Q: The target is a sulfotransferase family 2 domain-containing protein from Alphaproteobacteria: MISHPHKTIFVHIPKCGGQSIESCFLEDLGLDWESRAPLLLRPNKNPRNGPPRLAHLCAREYIQYWYATPEMFASYYTFALLRDPVDRALSIYNYLAPKRYGRRISFDRFLGTWLPEQLGKAGRAETRGRKFYFVRPQVDFVLDANGEVMVQDLILLDRLADHYPRIAAKAGLRSPLGHQNKSTKTVTRKDLTPAHHDAIREMYAADFDLIARQVQQNSTPDHG

The starting design is a 64-residue minibinder: MKKKFLLLEAENEDDMLHYGMSNVSGKSDEEIEKAKEKLREEMEAHMKRRGLKIKSIDFEIIEL

The predicted pose of the binder on its target:
Amino acid sequence: MISHPHKTIFVHIPKCGGQSIESCFLEDLGLDWESRAPLLLRPNKNPRNGPPRLAHLCAREYIQYWYATPEMFASYYTFALLRDPVDRALSIYNYLAPKRYGRRISFDRFLGTWLPEQLGKAGRAETRGRKFYFVRPQVDFVLDANGEVMVQDLILLDRLADHYPRIAAKAGLRSPLGHQNKSTKTVTRKDLTPAHHDAIREMYAADFDLIARQVQQNSTPDHG
Amino acid sequence: MKKKFLLLEAENEDDMLHYGMSNVSGKSDEEIEKAKEKLREEMEAHMKRRGLKIKSIDFEIIEL
Repeated sequence: MISHPHKTIFVHIPKCGGQSIESCFLEDLGLDWESRAPLLLRPNKNPRNGPPRLAHLCAREYIQYWYATPEMFASYYTFALLRDPVDRALSIYNYLAPKRYGRRISFDRFLGTWLPEQLGKAGRAETRGRKFYFVRPQVDFVLDANGEVMVQDLILLDRLADHYPRIAAKAGLRSPLGHQNKSTKTVTRKDLTPAHHDAIREMYAADFDLIARQVQQNSTPDHG
Repeated sequence: MKKKFLLLEAENEDDMLHYGMSNVSGKSDEEIEKAKEKLREEMEAHMKRRGLKIKSIDFEIIEL
């Protein structure tokens, strides 16, 4: 999402709670979901012009596709929400996992077959399936080619309420933080085995590393 | 401190907005007109490479 009136870019990682942020910006502008297009919250059918939903542009893609200039990206407030990769994998499962005979495939088949297949479609943009953009690792949205973070703030979703006053101040938002819509849950964290956790850690290893760095930076005192 | 930029806004055939900028801090009106010509050419080349057609181009001076 980009808001020129707020001089703000929000890199919306799928299944990391970004709709609540987007709603705040829409409300502040007197817009709704039907009129959301000015924030670049719209579909895209041309793979040469971005992902199938422009809400999910990676940080670098805003510049690559000329939706923002390098000067805008450097001067605007830029941020993203990160989510615990286990919670994110559960959210992806409950939203996108295919159904057989009116029931979702098992979580074992999701982790063992379906999710690796979607992640394996990471090749050229023209050959990527639409679902790749939803399962894509969080690091792909916020890191440059050198592995450096491209946004000013990375905020953990479970800490969003604590950080929202600072986000609102930096973006010039007047609207309060709303509630995110919850999906119907078939599998929850309590249903997971150690093997499920191991599979998720292997597939999303870089996301765990990024989140660990953010938690460590917040917890480590300065030493002289 | 804020810098002065020439902003190009291009609307493509799918009603998507694309942006180009040039730093025009301290530039004359003649230099700004040359910057407009250059930005238009760059945007036209970008759209051609993407297989997109331009519907409209607008210019604005902004501060960042």

How does it sit?

A: Every structure and outcome here is predicted, not measured. The binder's second strand runs along a target loop, with Tyr19 pairing backbone to backbone with the target's Trp66. Helix residues Met43, His46 and Arg50 cover the target's Tyr65 and Trp66, while the binder's Phe5, Leu7, Met21 and Leu64 meet the target helix bearing Glu71 and Met72.

Q: Does H46F retain, exceed or fall short of the starting design's predicted binding?

A: It exceeds it and becomes the parent. Like histidine, phenylalanine at this helix position packs against the target's Tyr65 and Trp66. The partners are unchanged, so the gain probably comes from a less polar ring suiting these aromatic neighbours.

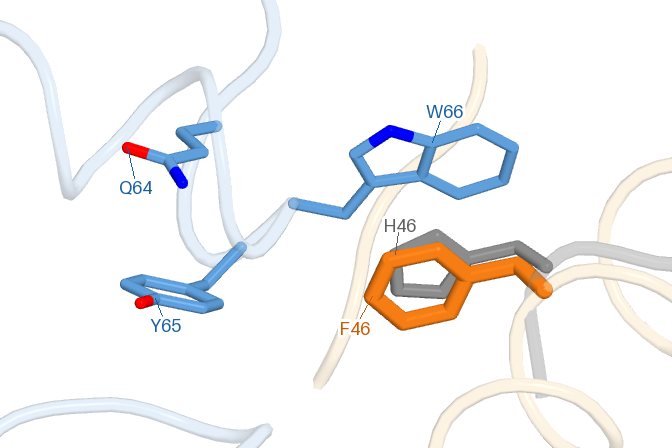
H46F beside the target's Gln64, Tyr65 and Trp66, with the old side chain gray, the new one orange and target residues blue. Throughout, dashed lines are the polar contacts of just the one model drawn; the text counts only contacts that most of the models share.

Q: In the model, does H18W+Y19H+L64A tighten or loosen the complex?

A: It loosens it greatly, leaving no reliable pose. In the parent, His18 hydrogen-bonds to the backbone of the target's Tyr65, Tyr19 contacts target His4 and Met72, and Leu64 touches target Glu71. Reshaping the central strand may spoil the fit, but no single substitution can be blamed.

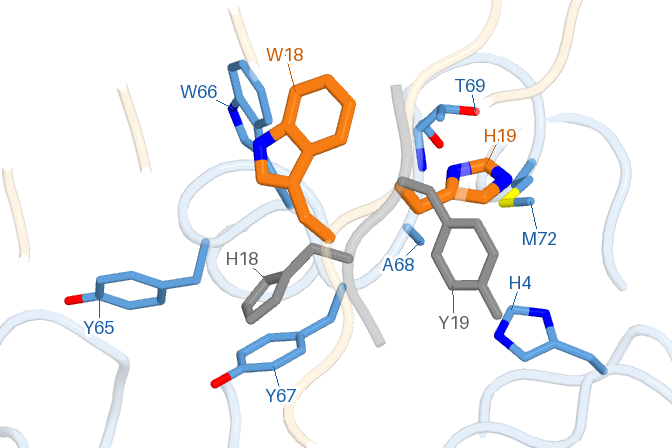
Y19H and H18W overlaid on the parent's pose, near target His4, Tyr65, Trp66, Tyr67 and Met72.

Q: Does D14M+M16F+F46Y leave predicted binding intact?

A: Yes, essentially untouched, so the parent stays. Met14 keeps the backbone hydrogen bond to target Arg42, and Phe16 still packs against target Arg42 and Leu54 but loses Tyr67. Tyr46 preserves the aromatic packing and adds a hydrogen bond to the backbone of target Tyr65. With two hydrogen bonds lost elsewhere and another gained, the effects may cancel.

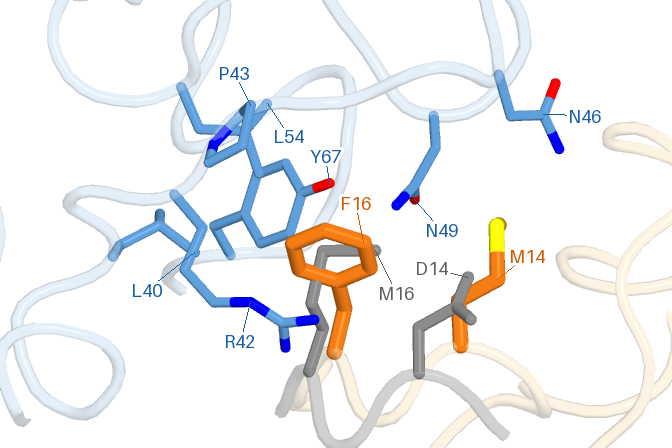
M16F and D14M among target Arg42, Asn46, Asn49, Leu54 and Tyr67.

Q: Would you expect L17T+R49I+L52I to loosen the binder's hold?

A: No, the modelled hold is about the same, and the parent stays. All three positions only graze the target. Ile52 now rests against target Asn49, with no evident benefit.

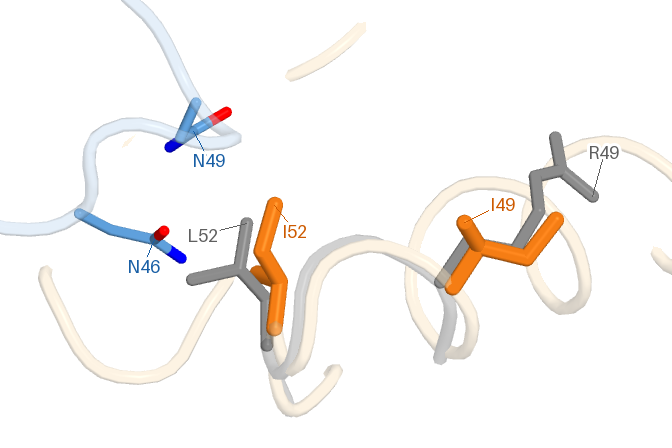
L52I and R49I near target Asn46 and Asn49.

Q: What's the predicted verdict on L7F+N12D+L52R?

A: Strongly unfavorable: the model cannot place this mutant with confidence. The parent's Leu7, on the first strand, packs against target Met72, whereas Asn12 and Leu52 merely brush target Asn49. Phenylalanine might crowd the methionine, though either new charge could also be responsible.

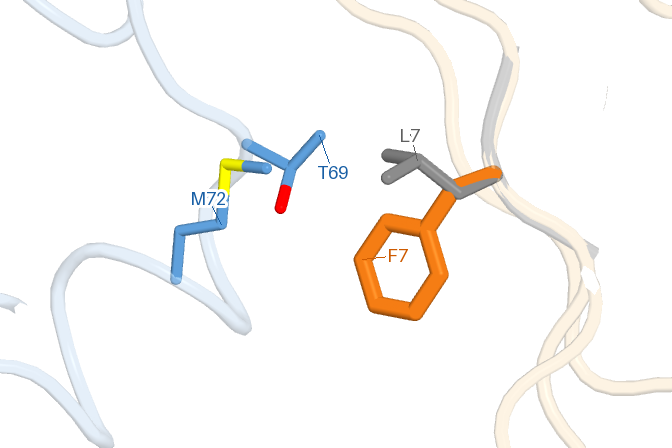
L7F overlaid on the parent's pose, beside target Thr69 and Met72.

Q: How does F5R+F46L+L64Y compare with the parent in predicted binding?

A: It falls far short, with no dependable pose. The parent's Phe5 and Leu64 lie against target Glu71, and Phe46 against target Tyr65 and Trp66. Arginine could in principle pair with the glutamate, but this mutant disturbs two packing patches at once.

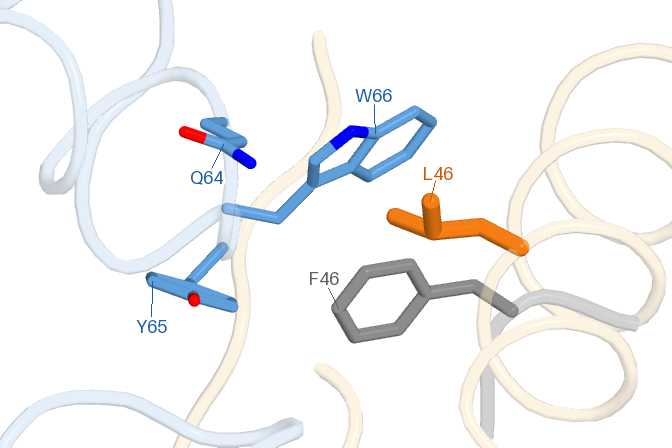
F46L beside target Gln64, Tyr65 and Trp66.

Q: Is the modelled complex tighter or looser with D14E+F46V+R50A?

A: Much looser, and the binder sits differently. Val46 leaves target Tyr65 and Trp66 for Thr69. Ala50 touches target Trp66, without the arginine's hydrogen bonds to Asn46 and Arg48, and Glu14's backbone bond moves from target Arg42 to Asn49. Shrinking two helix side chains plausibly removes what held the original orientation.

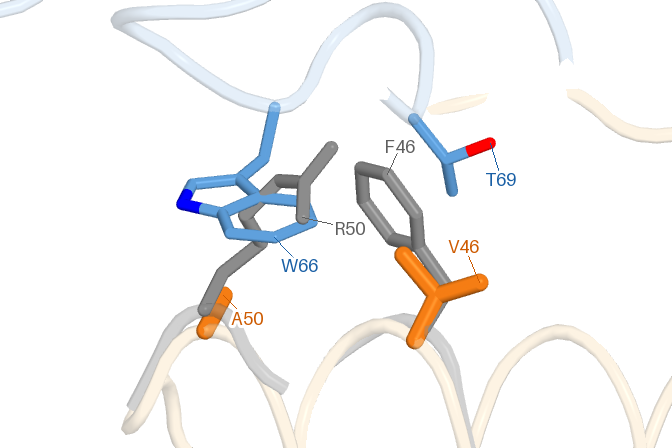
R50A and F46V near target Trp66 and Thr69, with the parent overlaid on the new pose.

Q: Does predicted binding survive M16Q+G20Q+M21S?

A: No, it is badly impaired, and the pose shifts. Gln16 hydrogen-bonds to target Tyr65 and Tyr67 but abandons Arg42 and Leu54. Gln20 meets target His4, and Ser21 touches target Pro5 in place of Thr69, Glu71 and Met72. The binder's His18 also slips off target Trp66. The new polar contacts apparently cannot replace the lost packing.

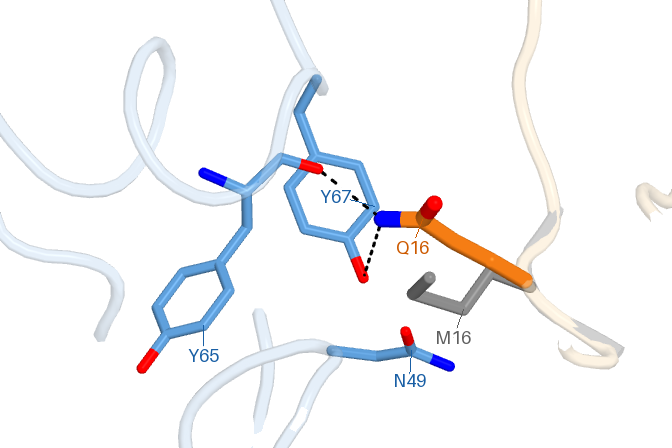
M16Q near target Asn49, Tyr65 and Tyr67, with the parent overlaid on the new pose.

Q: Would you expect K4P+M16L+G20A to weaken the hold?

A: No, the predicted hold tightens, and this mutant becomes the parent. Leu16 keeps methionine's contacts with target Arg42, Leu54 and Tyr67 and adds Asn49. Ala20 packs against target Trp66, where glycine only skimmed Thr69. Position 4 makes no lasting contact before or after. The binder's Asn12 and Asp14 gain hydrogen bonds to target Asn49 and Asn46, while its Arg50 releases target Arg48. The credit cannot be divided from this mutant alone.

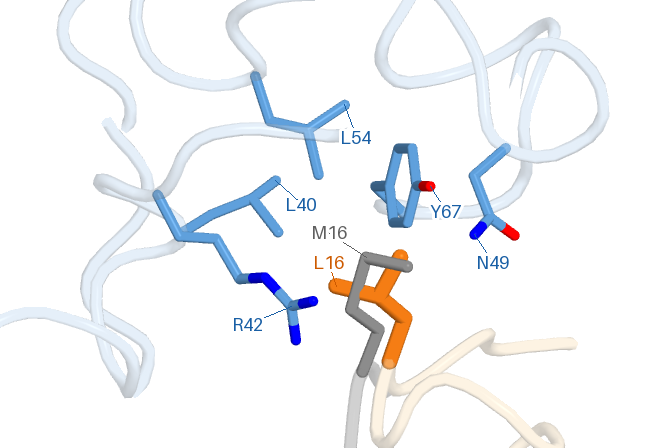
M16L among target Leu40, Arg42, Asn49, Leu54 and Tyr67.

Q: What's the computed verdict on E42S+L52M+L64Q?

A: Unfavorable: weaker binding. Gln64, at the binder's end, trades leucine's packing against target Glu71 and Met72 for a hydrogen bond to Ser75. Met52 moves from target Arg48 to Asn49, and Ser42 remains peripheral. The binder's Asn12, Asp14 and Gly51 each lose a hydrogen bond, so the cost may be spread over both regions.

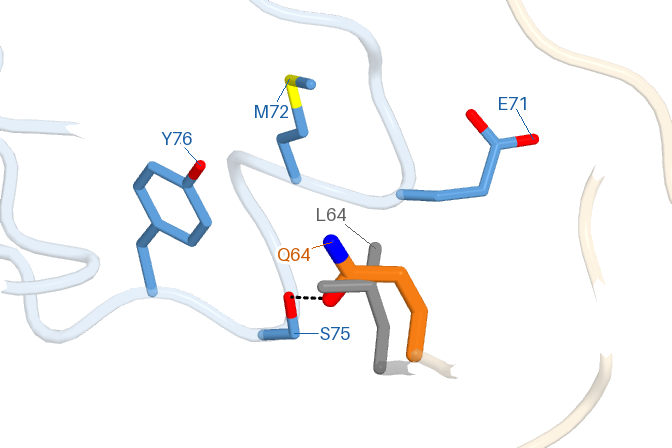
L64Q beside target Glu71, Met72, Ser75 and Tyr76.

Q: Does M21I retain the parent's predicted binding, exceed it or fall short?

A: It retains it, and the parent stays. Isoleucine keeps target Thr69 and Glu71 but misses Met72. The binder's Ala20 loses target Trp66, while its Leu64 gains target Ser75. A shorter, branched hydrophobic side chain seems adequate here.

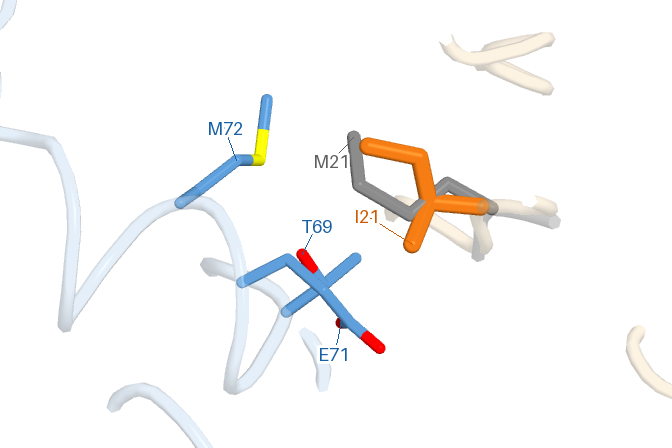
M21I beside target Thr69, Glu71 and Met72.

Q: Does L16E+H18Y+L64E tighten or loosen the computed complex?

A: It loosens it sharply, and no convincing pose emerges. Glutamates replace leucines that packed against target Leu54 and Tyr67 at one site and Glu71 and Met72 at the other. Burying charge, or repelling Glu71, could be costly. Tyrosine may also fit poorly where His18 bonded to the backbone of target Tyr65.

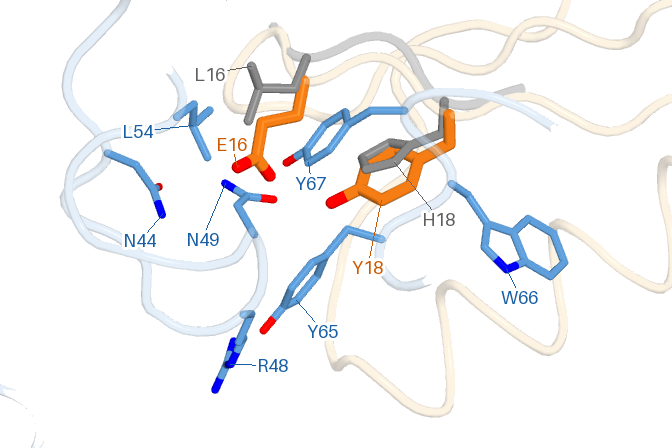
L16E and H18Y overlaid on the parent's pose, near target Asn49, Leu54, Tyr65, Trp66 and Tyr67.

Q: Does M47A leave binding intact in the model?

A: No, it impairs it severely, leaving the binder without a trustworthy placement. Met47 has no steady target contact, so the interface does not explain this. It may support the binder's own core and position the helix carrying Phe46.

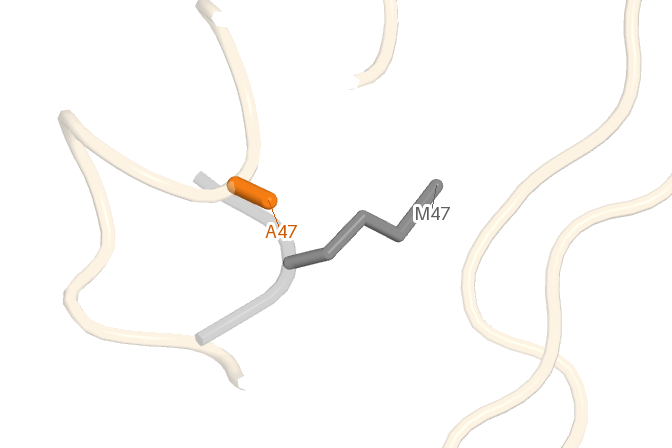
M47A, with no target residue close enough to be drawn.

Q: Would you expect F46M to loosen the hold?

A: Yes, drastically: no reliable complex is predicted. This substitution alone removes the ring lying against target Tyr65 and Trp66. Histidine, phenylalanine and tyrosine all support the pose, whereas mutants carrying leucine, valine or methionine do not, suggesting that a flat ring matters beyond hydrophobicity.

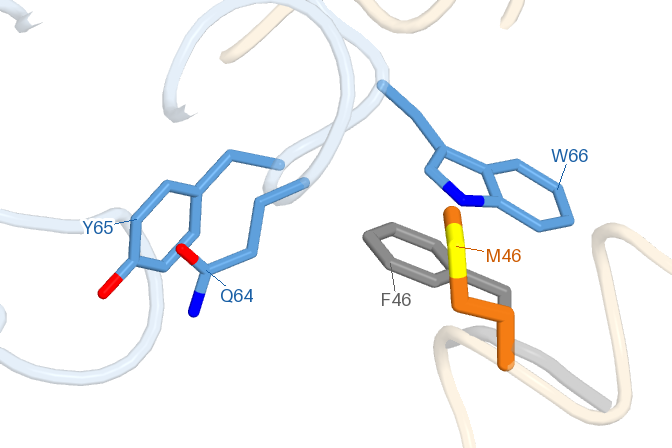
F46M overlaid on the parent's pose, beside target Gln64, Tyr65 and Trp66.

Q: What's the modelled verdict on L16Y+Y19R+E42L?

A: Unfavorable: binding weakens. Tyr16 gives up target Asn49 but reaches Leu40 and hydrogen-bonds to the backbone of Pro43. Arg19 keeps the backbone pairing with target Trp66 and bonds to Tyr67's backbone, but loses the packing against His4. Leu42 hardly touches the target. Losing Tyr19's ring is a plausible cause, though it is not isolated.

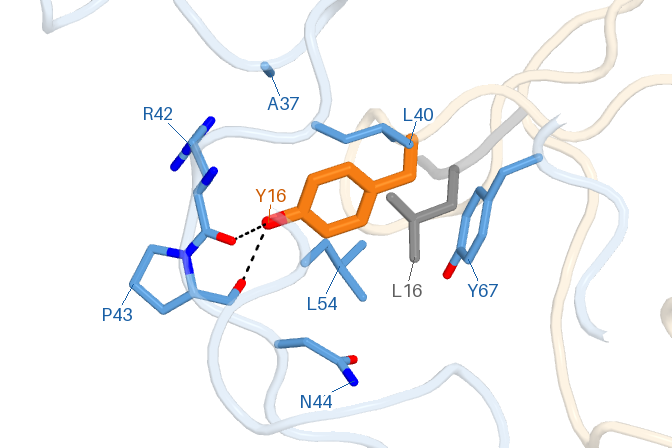
L16Y among target Leu40, Arg42, Pro43, Leu54 and Tyr67.

Q: Where does L16M stand against the parent in predicted binding?

A: About level, so the parent stays. Methionine keeps target Arg42, Leu54 and Tyr67, exchanging Asn49 for Asn44. The binder's Asn12 and Asp14 lose hydrogen bonds as its Arg50 regains others. This reversal suggests that the earlier gain owed more to Pro4, Ala20 or both than to Leu16.

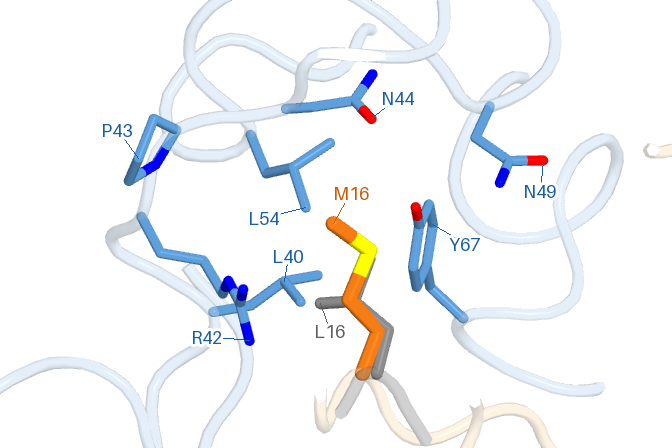
L16M among target Arg42, Asn44, Asn49, Leu54 and Tyr67.

Q: Which design is best overall?

A: The one carrying K4P+M16L+G20A+H46F, which has a confidently modelled interface and is predicted to bind far better than the start: MKKPFLLLEAENEDDLLHYAMSNVSGKSDEEIEKAKEKLREEMEAFMKRRGLKIKSIDFEIIEL

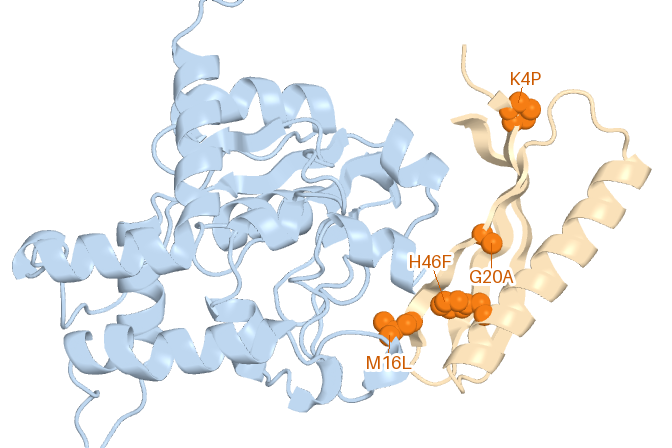
The final complex, with the target pale blue, the binder pale orange and side chains differing from the start as orange spheres.

Q: What does this target want from a binder?

A: The predictions favor an aromatic ring at binder position 46 against the target's Tyr65 and Trp66, with Met47 kept beside it. They favor a strand paired with target Trp66, carrying His18 and Tyr19, with leucine or methionine at 16 and methionine or isoleucine at 21. Ala20 and Pro4 are worth keeping together. The binder's Phe5, Leu7 and Leu64 supply nonpolar packing around target Glu71 and Met72, although they were only changed in combinations.

The predictions disfavor a non-aromatic residue at 46, alanine at 47, and mutants that put polar or charged side chains in place of the hydrophobic ones at 16, 21 or 64. Extra hydrogen bonds do not appear to compensate for lost packing.